Mutating a minibinder against a probable redox protein

The target is a C_GCAxxG_C_C family probable redox protein from Denitrobacterium detoxificans.

Target sequence: MNQPDIEKRVMHAHELHERGYNCAQSVACACADLVGFDEATAFKATEGLGGGLGGATETCGAILGGAVVLGYATSHGPRDPHTKLQTYRLTSQLAQRFKQKNTSTICEELKGLTGGPVLRSCPGCIEDALRMTLALLEDAPRP

Starting binder sequence: NNDSYSLTYLKQELEHLKIVLQNAQDELKSAGGSASKKIRKRIKYVKKMIKKTIKQIKKKEKQQQ

This is the structural model for those sequences.
Amino acid sequence: MNQPDIEKRVMHAHELHERGYNCAQSVACACADLVGFDEATAFKATEGLGGGLGGATETCGAILGGAVVLGYATSHGPRDPHTKLQTYRLTSQLAQRFKQKNTSTICEELKGLTGGPVLRSCPGCIEDALRMTLALLEDAPRP
Amino acid sequence: NNDSYSLTYLKQELEHLKIVLQNAQDELKSAGGSASKKIRKRIKYVKKMIKKTIKQIKKKEKQQQ
């Protein structure tokens, strides 16, 4: 994917977030068409992944939204339930790249709710997870 | 606009922080010893962020008048 297309998707994810999508919905819905994922279904499927699983103590929703996209792209579905390890390689790389850039993957740590500094803003987390997801999609095995 | 939060975002963030606070307070009820110290620290910083977010909302509302 070329750089102008990446920047258009980043802008779209921010627009979705401003309209009330959570971080997971913003990332997943901004990528949905690339992987043949119905946007309305992606929105509903990722609603529970926002806000660090609601209580801020868990993984950033932007990362989880990207993980859903990667899984949807690489999975062969229930008729061939043997693609999980190749999906794990991509989703573990997403989490590792995000952690290398932002120090943490945990919502409350990123937001500075545990005594440390703000490590990354929520719009920044969306942008970072989206860019990393798009880069990993280029490396993804095609079904 | 990455450096500036919209009024819509700030209001949504405030409501999320209230959930985070309630969950931490509920967790504290069942915690003991050193575990309660960590939870109390989280409550302290969540309350600080709530106050900050309320101030940001009020400032943004004045700017939109």

The structures and binding effects described here, however plausible, are computed predictions, not measurements.

True or false: N2R, E13D and M49K together weaken the starting binder. False; predicted binding hardly shifts. The shorter D13 keeps the salt bridge to target K111, and K49 rests against target L113 as methionine did, presumably through its hydrocarbon stem. Position 2 has no stable contact either way. The starting sequence remains the working design.

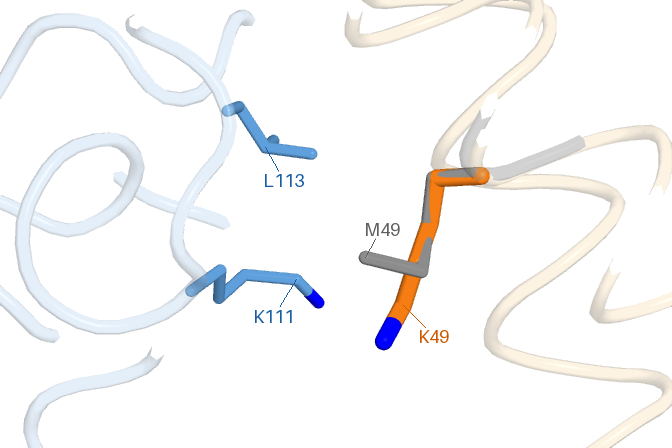
Binder mutation M49K is shown near target K111 and L113, with the old side chain gray, the new one orange and target residues blue. Throughout, dashed lines are the polar contacts of just the one model drawn; the text counts only contacts that most of the models share.

What do H16L, V20N and M49V mean for target engagement? Weaker engagement is predicted, and the mutant is dropped. Binder H16 hydrogen-bonds to target K111 and the backbone of G51 and G54, whereas leucine offers only packing. Binder N20 adds hydrogen bonds to target G55 and E108, apparently without making up the loss. Target L113 keeps its contact with binder position 49 but loses the one with Y45.

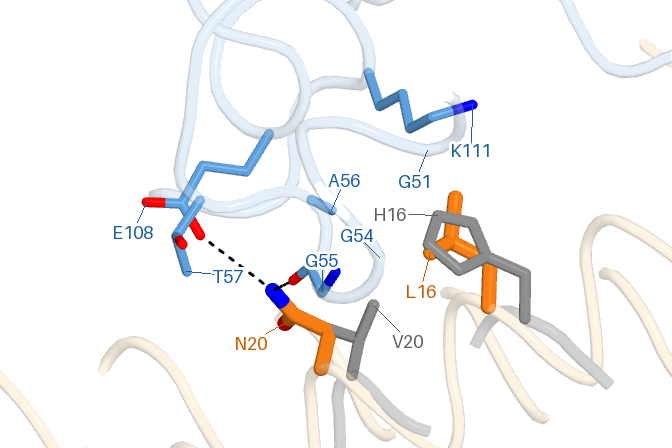
Binder mutations H16L and V20N are shown with target G51, G54, G55, A56, E108 and K111.

Could you say whether Y5K, H16Y, Y45M and V46P are favourable together? No, they are predicted to be unfavourable, and none is kept. Binder Y16 hydrogen-bonds to target G51 but no longer to G54 or K111. Binder K5 loses target P123, M45 loses target G115, and P46 only grazes target L113. Other losses include the salt bridge from binder E13, so the proline in helix 2 or the larger ring at 16 may disturb the overall fit.

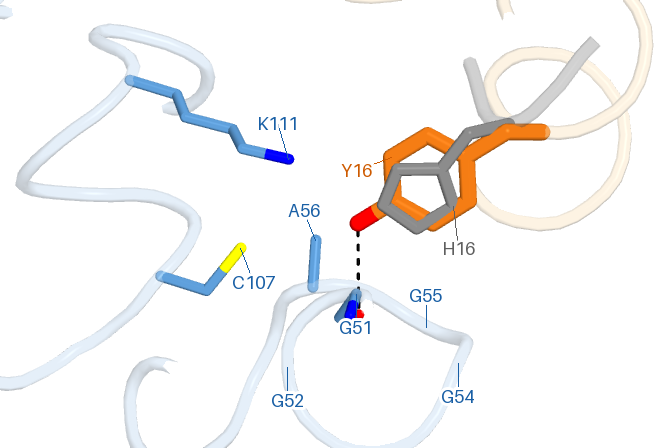
Binder mutation H16Y is shown with target G51, G54 and K111.

How would you summarise the effect of Y5F, L17A and Y45K? Predicted binding is reduced, so the working design stands. Binder F5 still meets target P123, and K45 still lies against target L113 and G115. The evident loss is in helix 1, where binder L17 reaches target L113 and alanine does not. That missing hydrophobic contact is a plausible cause, though it is not tested alone.

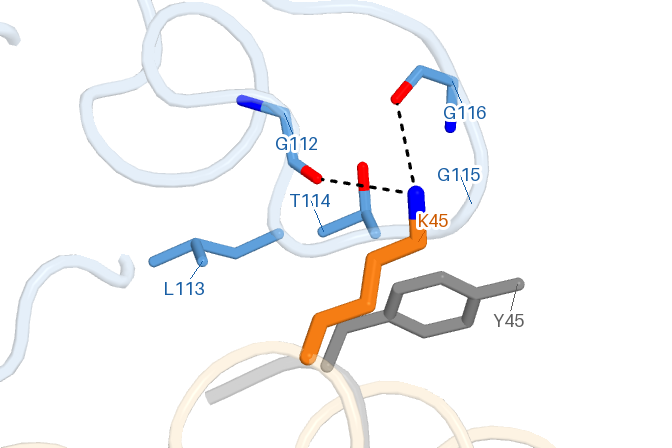
Binder mutation Y45K is shown beside target residues G112 to G116.

How do Y9M, L17F and R42A affect complex formation? It is predicted to be disfavoured, and the mutant is set aside. Binder A42 cannot make arginine's salt bridge to target E108, which may be the main cost. Binder M9 keeps target H17 but trades C122 for E18, while binder F17 preserves the contact with target L113.

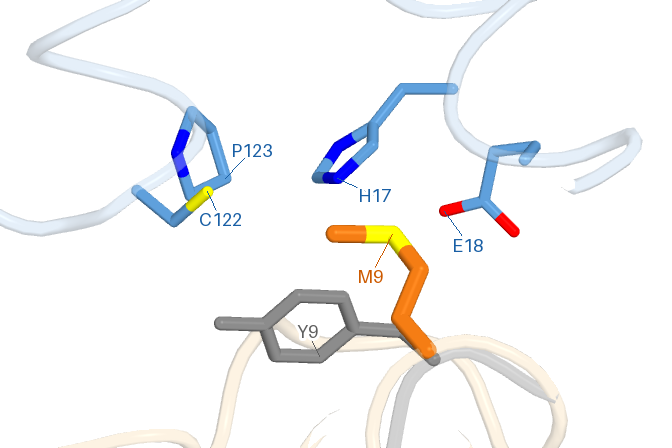
Binder mutation Y9M is shown with target H17, E18, C122 and P123.

True or false: K11L, Q12M and E61K make a weaker binder. False; modelled binding is about the same, and the working design is unchanged. Binder positions 11 and 61 have no lasting target contact before or after. Position 12 gives up only a glancing touch on target H17 and G20, so there seems little to lose.

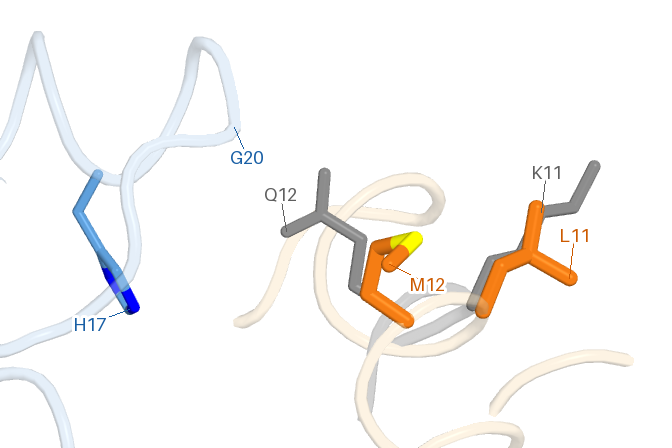
Binder mutations Q12M and K11L are shown with target H17 and G20.

What consequence do T8V, Q12H and Y45A have for engagement? Stronger engagement is predicted, and this mutant becomes the working design. In helix 1, H12 settles against target G20, which glutamine only brushed, and V8 lightly touches target E18 to G20. In helix 2, A45 keeps target L113 while releasing G115. Binder S6 also gains packing and backbone hydrogen bonds with target E18, suggesting a better seating that cannot be credited to any single mutation.

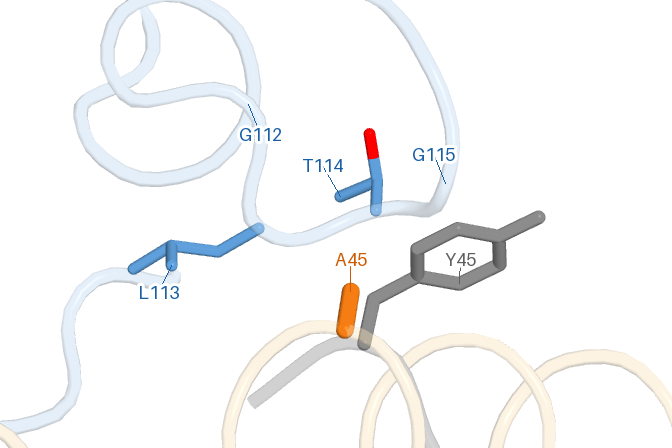
Binder mutation Y45A is shown beside target residues G112 to G115.

Is the combination of V8N, E13P and V46R favourable for binding? No, it is predicted to be very unfavourable and is discarded. P13 removes the salt bridge to target K111 and, lacking a backbone NH, probably distorts helix 1. Binder S6 also loses much of its hold on target E18. New interactions, including hydrogen bonds from N8 to target E18 and a salt bridge from R46 to target E108, evidently do not compensate.

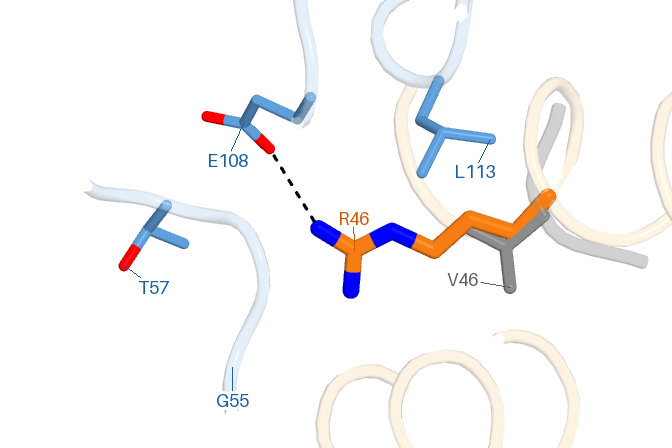
Binder mutation V46R is shown with target G55, T57, E108 and L113.

In brief, what do A24V, S34K and S36A do to binding? They enhance predicted binding, and all three enter the working design. None of these positions has a persistent target contact before or after, so the contacts do not explain the gain. An effect on the binder's own helices is possible.

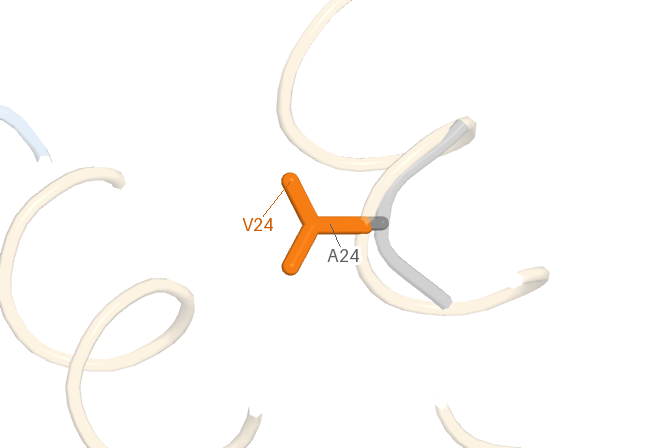
Binder mutation A24V is shown, with no target residue close enough to draw.

What happens to complex formation with Y5P, V46T, M49A and K59R? It is predicted to be favoured, and this mutant is the new working design. Binder P5 gives up tyrosine's contact with target P123 and skims E18, while binder S4 gains a hydrogen bond to that glutamate. Proline may help by restricting the loop's shape. T46 and A49 now only graze target L113, and position 59 still has no stable contact, so the gain comes despite lighter packing.

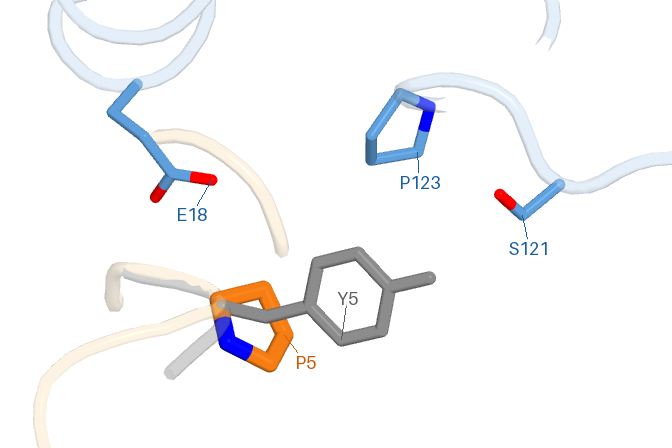
Binder mutation Y5P is shown with target E18, S121 and P123.

True or false: Y9E, I19N and A49S weaken binding. True; predicted binding is far weaker, and the mutant is rejected. Binder E9 still meets target H17, even adding a hydrogen bond, but brings negative charge close to target E18. Repulsion may explain why binder S4 and S6 lose hydrogen bonds there. Binder N19 gains a hydrogen bond to the target G54 backbone, and S49, like alanine, only skims target L113.

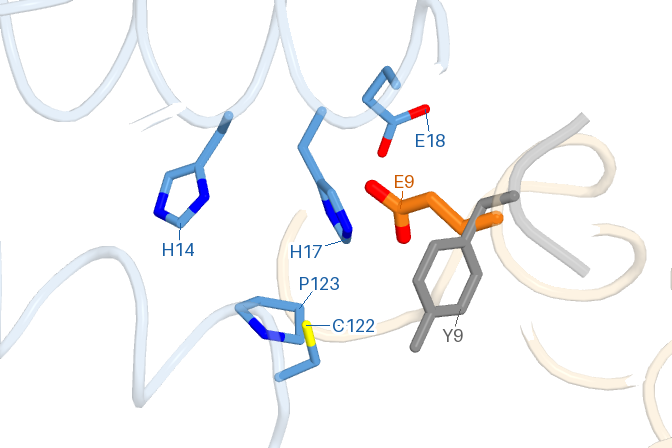
Binder mutation Y9E is shown with target H14, H17 and E18.

What would you predict for engagement after E13Q, N23Q, E27R and A49V? Much weaker engagement is expected, so the working design stays. Neutral Q13 loses the salt bridge to target K111, and binder S4 and S6 lose hydrogen bonds to target E18. These losses probably outweigh the closer packing of V49 against target L113. Binder positions 23 and 27 remain in marginal contact with target G55 and T57, respectively.

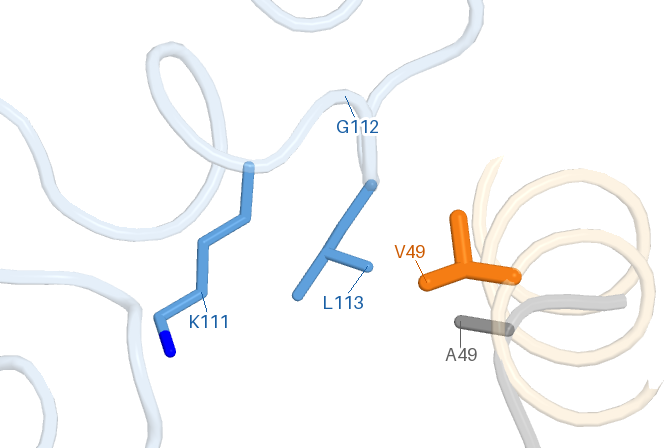
Binder mutation A49V is shown with target K111, G112 and L113.

Would S6F, V8T, N23A and R42K be a favourable change? No, the prediction is unfavourable, and they are not kept. K42 preserves the salt bridge to target E108 and the contact with T114, while binder T8 and A23 shed only faint contacts. The likelier cause is binder F6, which has no hydroxyl and loses serine's hydrogen bonds with target E18. The bond from binder S4 goes too.

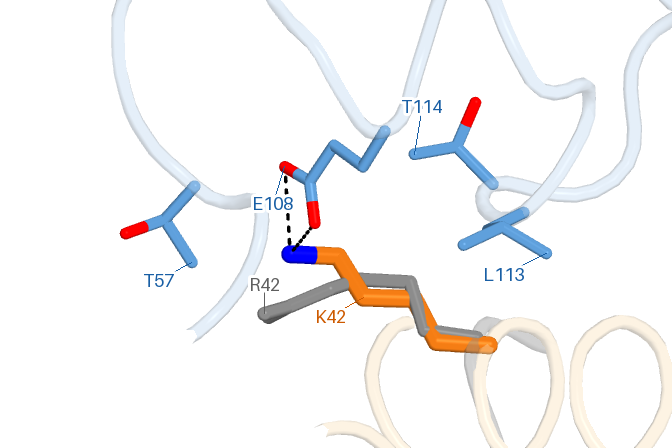
Binder mutation R42K is shown with target T57, E108, L113 and T114.

How would you sum up H12M, V24L and A45Y? Computed binding is reduced, and the working design holds. M12 still lies against target G20, L24 makes no stable contact, and Y45 regains target G115 alongside L113. Binder S4 loses its hydrogen bond to target E18, but the contacts otherwise explain little. The larger side chains at 24 and 45 might alter how the helices sit.

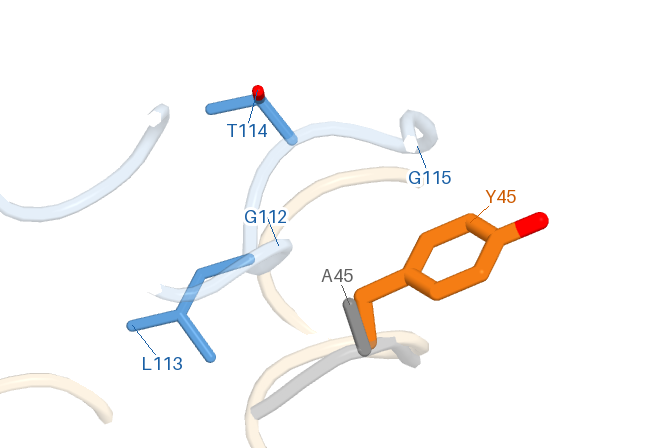
Binder mutation A45Y is shown beside target residues G112 to G115.

What outcome do S6I, E13D and K41L have for complex formation? It is predicted to be disfavoured, and the mutant is dropped. D13 again keeps the salt bridge to target K111, and L41 loses only light touches on target T114 and G115. Binder I6, however, loses serine's whole hold on target E18, and binder S4 lets go as well. As with phenylalanine, a hydrophobic side chain seems a poor substitute here.

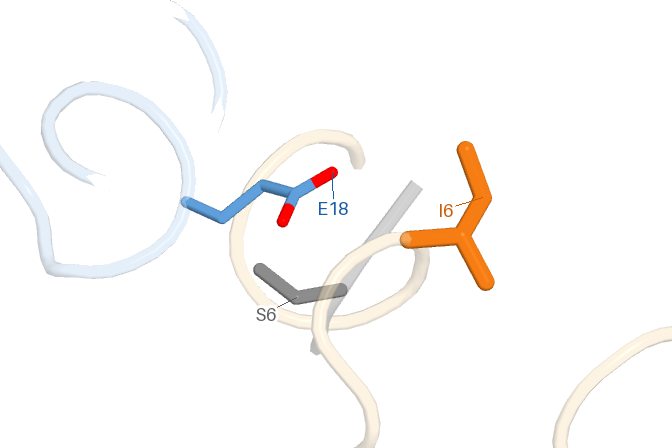
Binder mutation S6I is shown with target E18.

True or false: E13W, R42H and A49Y give a weaker binder. True, by a large predicted margin, so none is adopted. W13 lies against target K111 and H42 hydrogen-bonds to target E108, but neither forms the former salt bridge. Added packing from H42 and Y49 on target L113 apparently cannot replace that charge pairing. Binder S4 and V20 also lose contact with target E18 and A56, respectively.

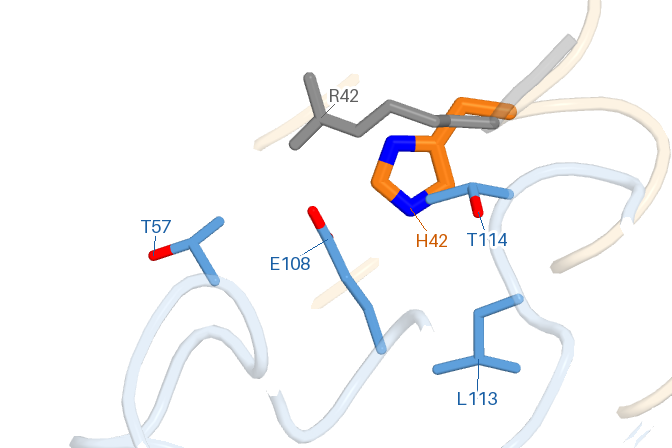
Binder mutation R42H is shown with target T57, E108, L113 and T114.

What follows for engagement from V8T, H12Q and V24A? Far weaker engagement is predicted, and the working design is retained. All three restore starting residues. Q12 merely brushes target G20, T8 loses light contact with target R19 and G20, and position 24 still has no stable contact. Binder S4 and R42 lose their contacts with target E18 and T114, respectively. These modest changes only partly explain so large a drop.

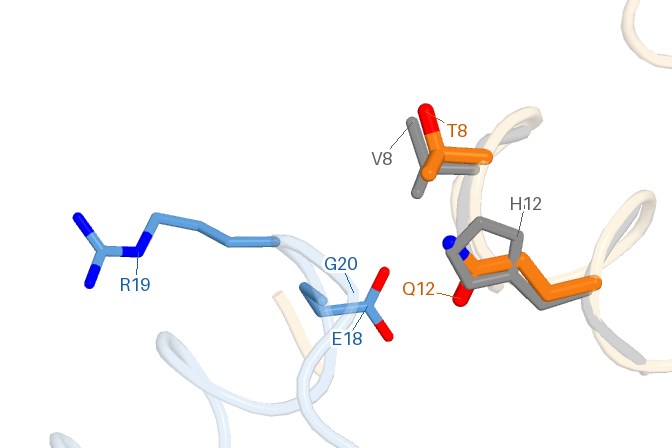
Binder mutations V8T and H12Q are shown with target E18, R19 and G20.

The best design overall carries Y5P, T8V, Q12H, A24V, S34K, S36A, Y45A, V46T, M49A and K59R. It is predicted to bind far better than the start, and its interface is modelled with confidence.

Final binder sequence: NNDSPSLVYLKHELEHLKIVLQNVQDELKSAGGKAAKKIRKRIKATKKAIKKTIKQIKRKEKQQQ

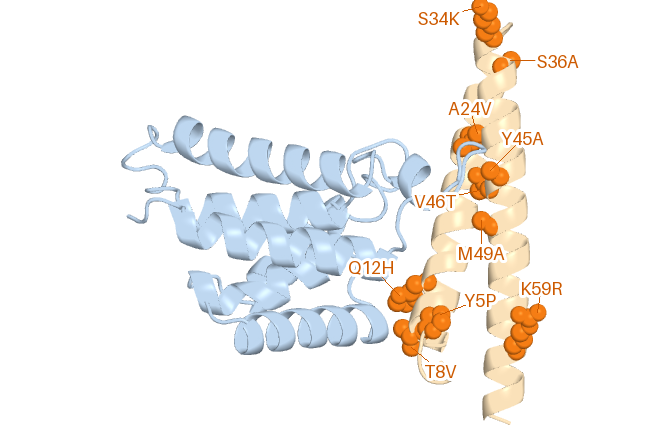
The final complex is shown with the target pale blue, the binder pale orange and side chains that differ from the start as orange spheres.

For this target, the predictions favour an acidic residue at binder position 13 facing target K111, and a basic one at 42 facing target E108. Glutamate and arginine fill these roles, though aspartate and lysine also form the bridges. Target E18 is best met by small hydrogen-bonding residues, binder S4 and S6. The target's glycine-rich loop offers exposed backbone, with G51 and G54 suiting the polar ring of binder H16, while binder V20 covers target G55 and A56.

The favoured packing places binder Y9 on target H17, binder H12 on target G20, and binder L17 and A45 on target L113. Bulk at 45 and 49 appears unnecessary. Binder P5, V8 and V24 are worth keeping despite little or no direct contact, although each arrives with other mutations and none is shown to help alone.

The predictions argue against removing either salt bridge, putting bulky hydrophobic residues at 6, placing negative charge at 9, or introducing proline at helical positions 13 and 46. Extra hydrogen bonds or packing elsewhere do not rescue the mutants that carry those changes.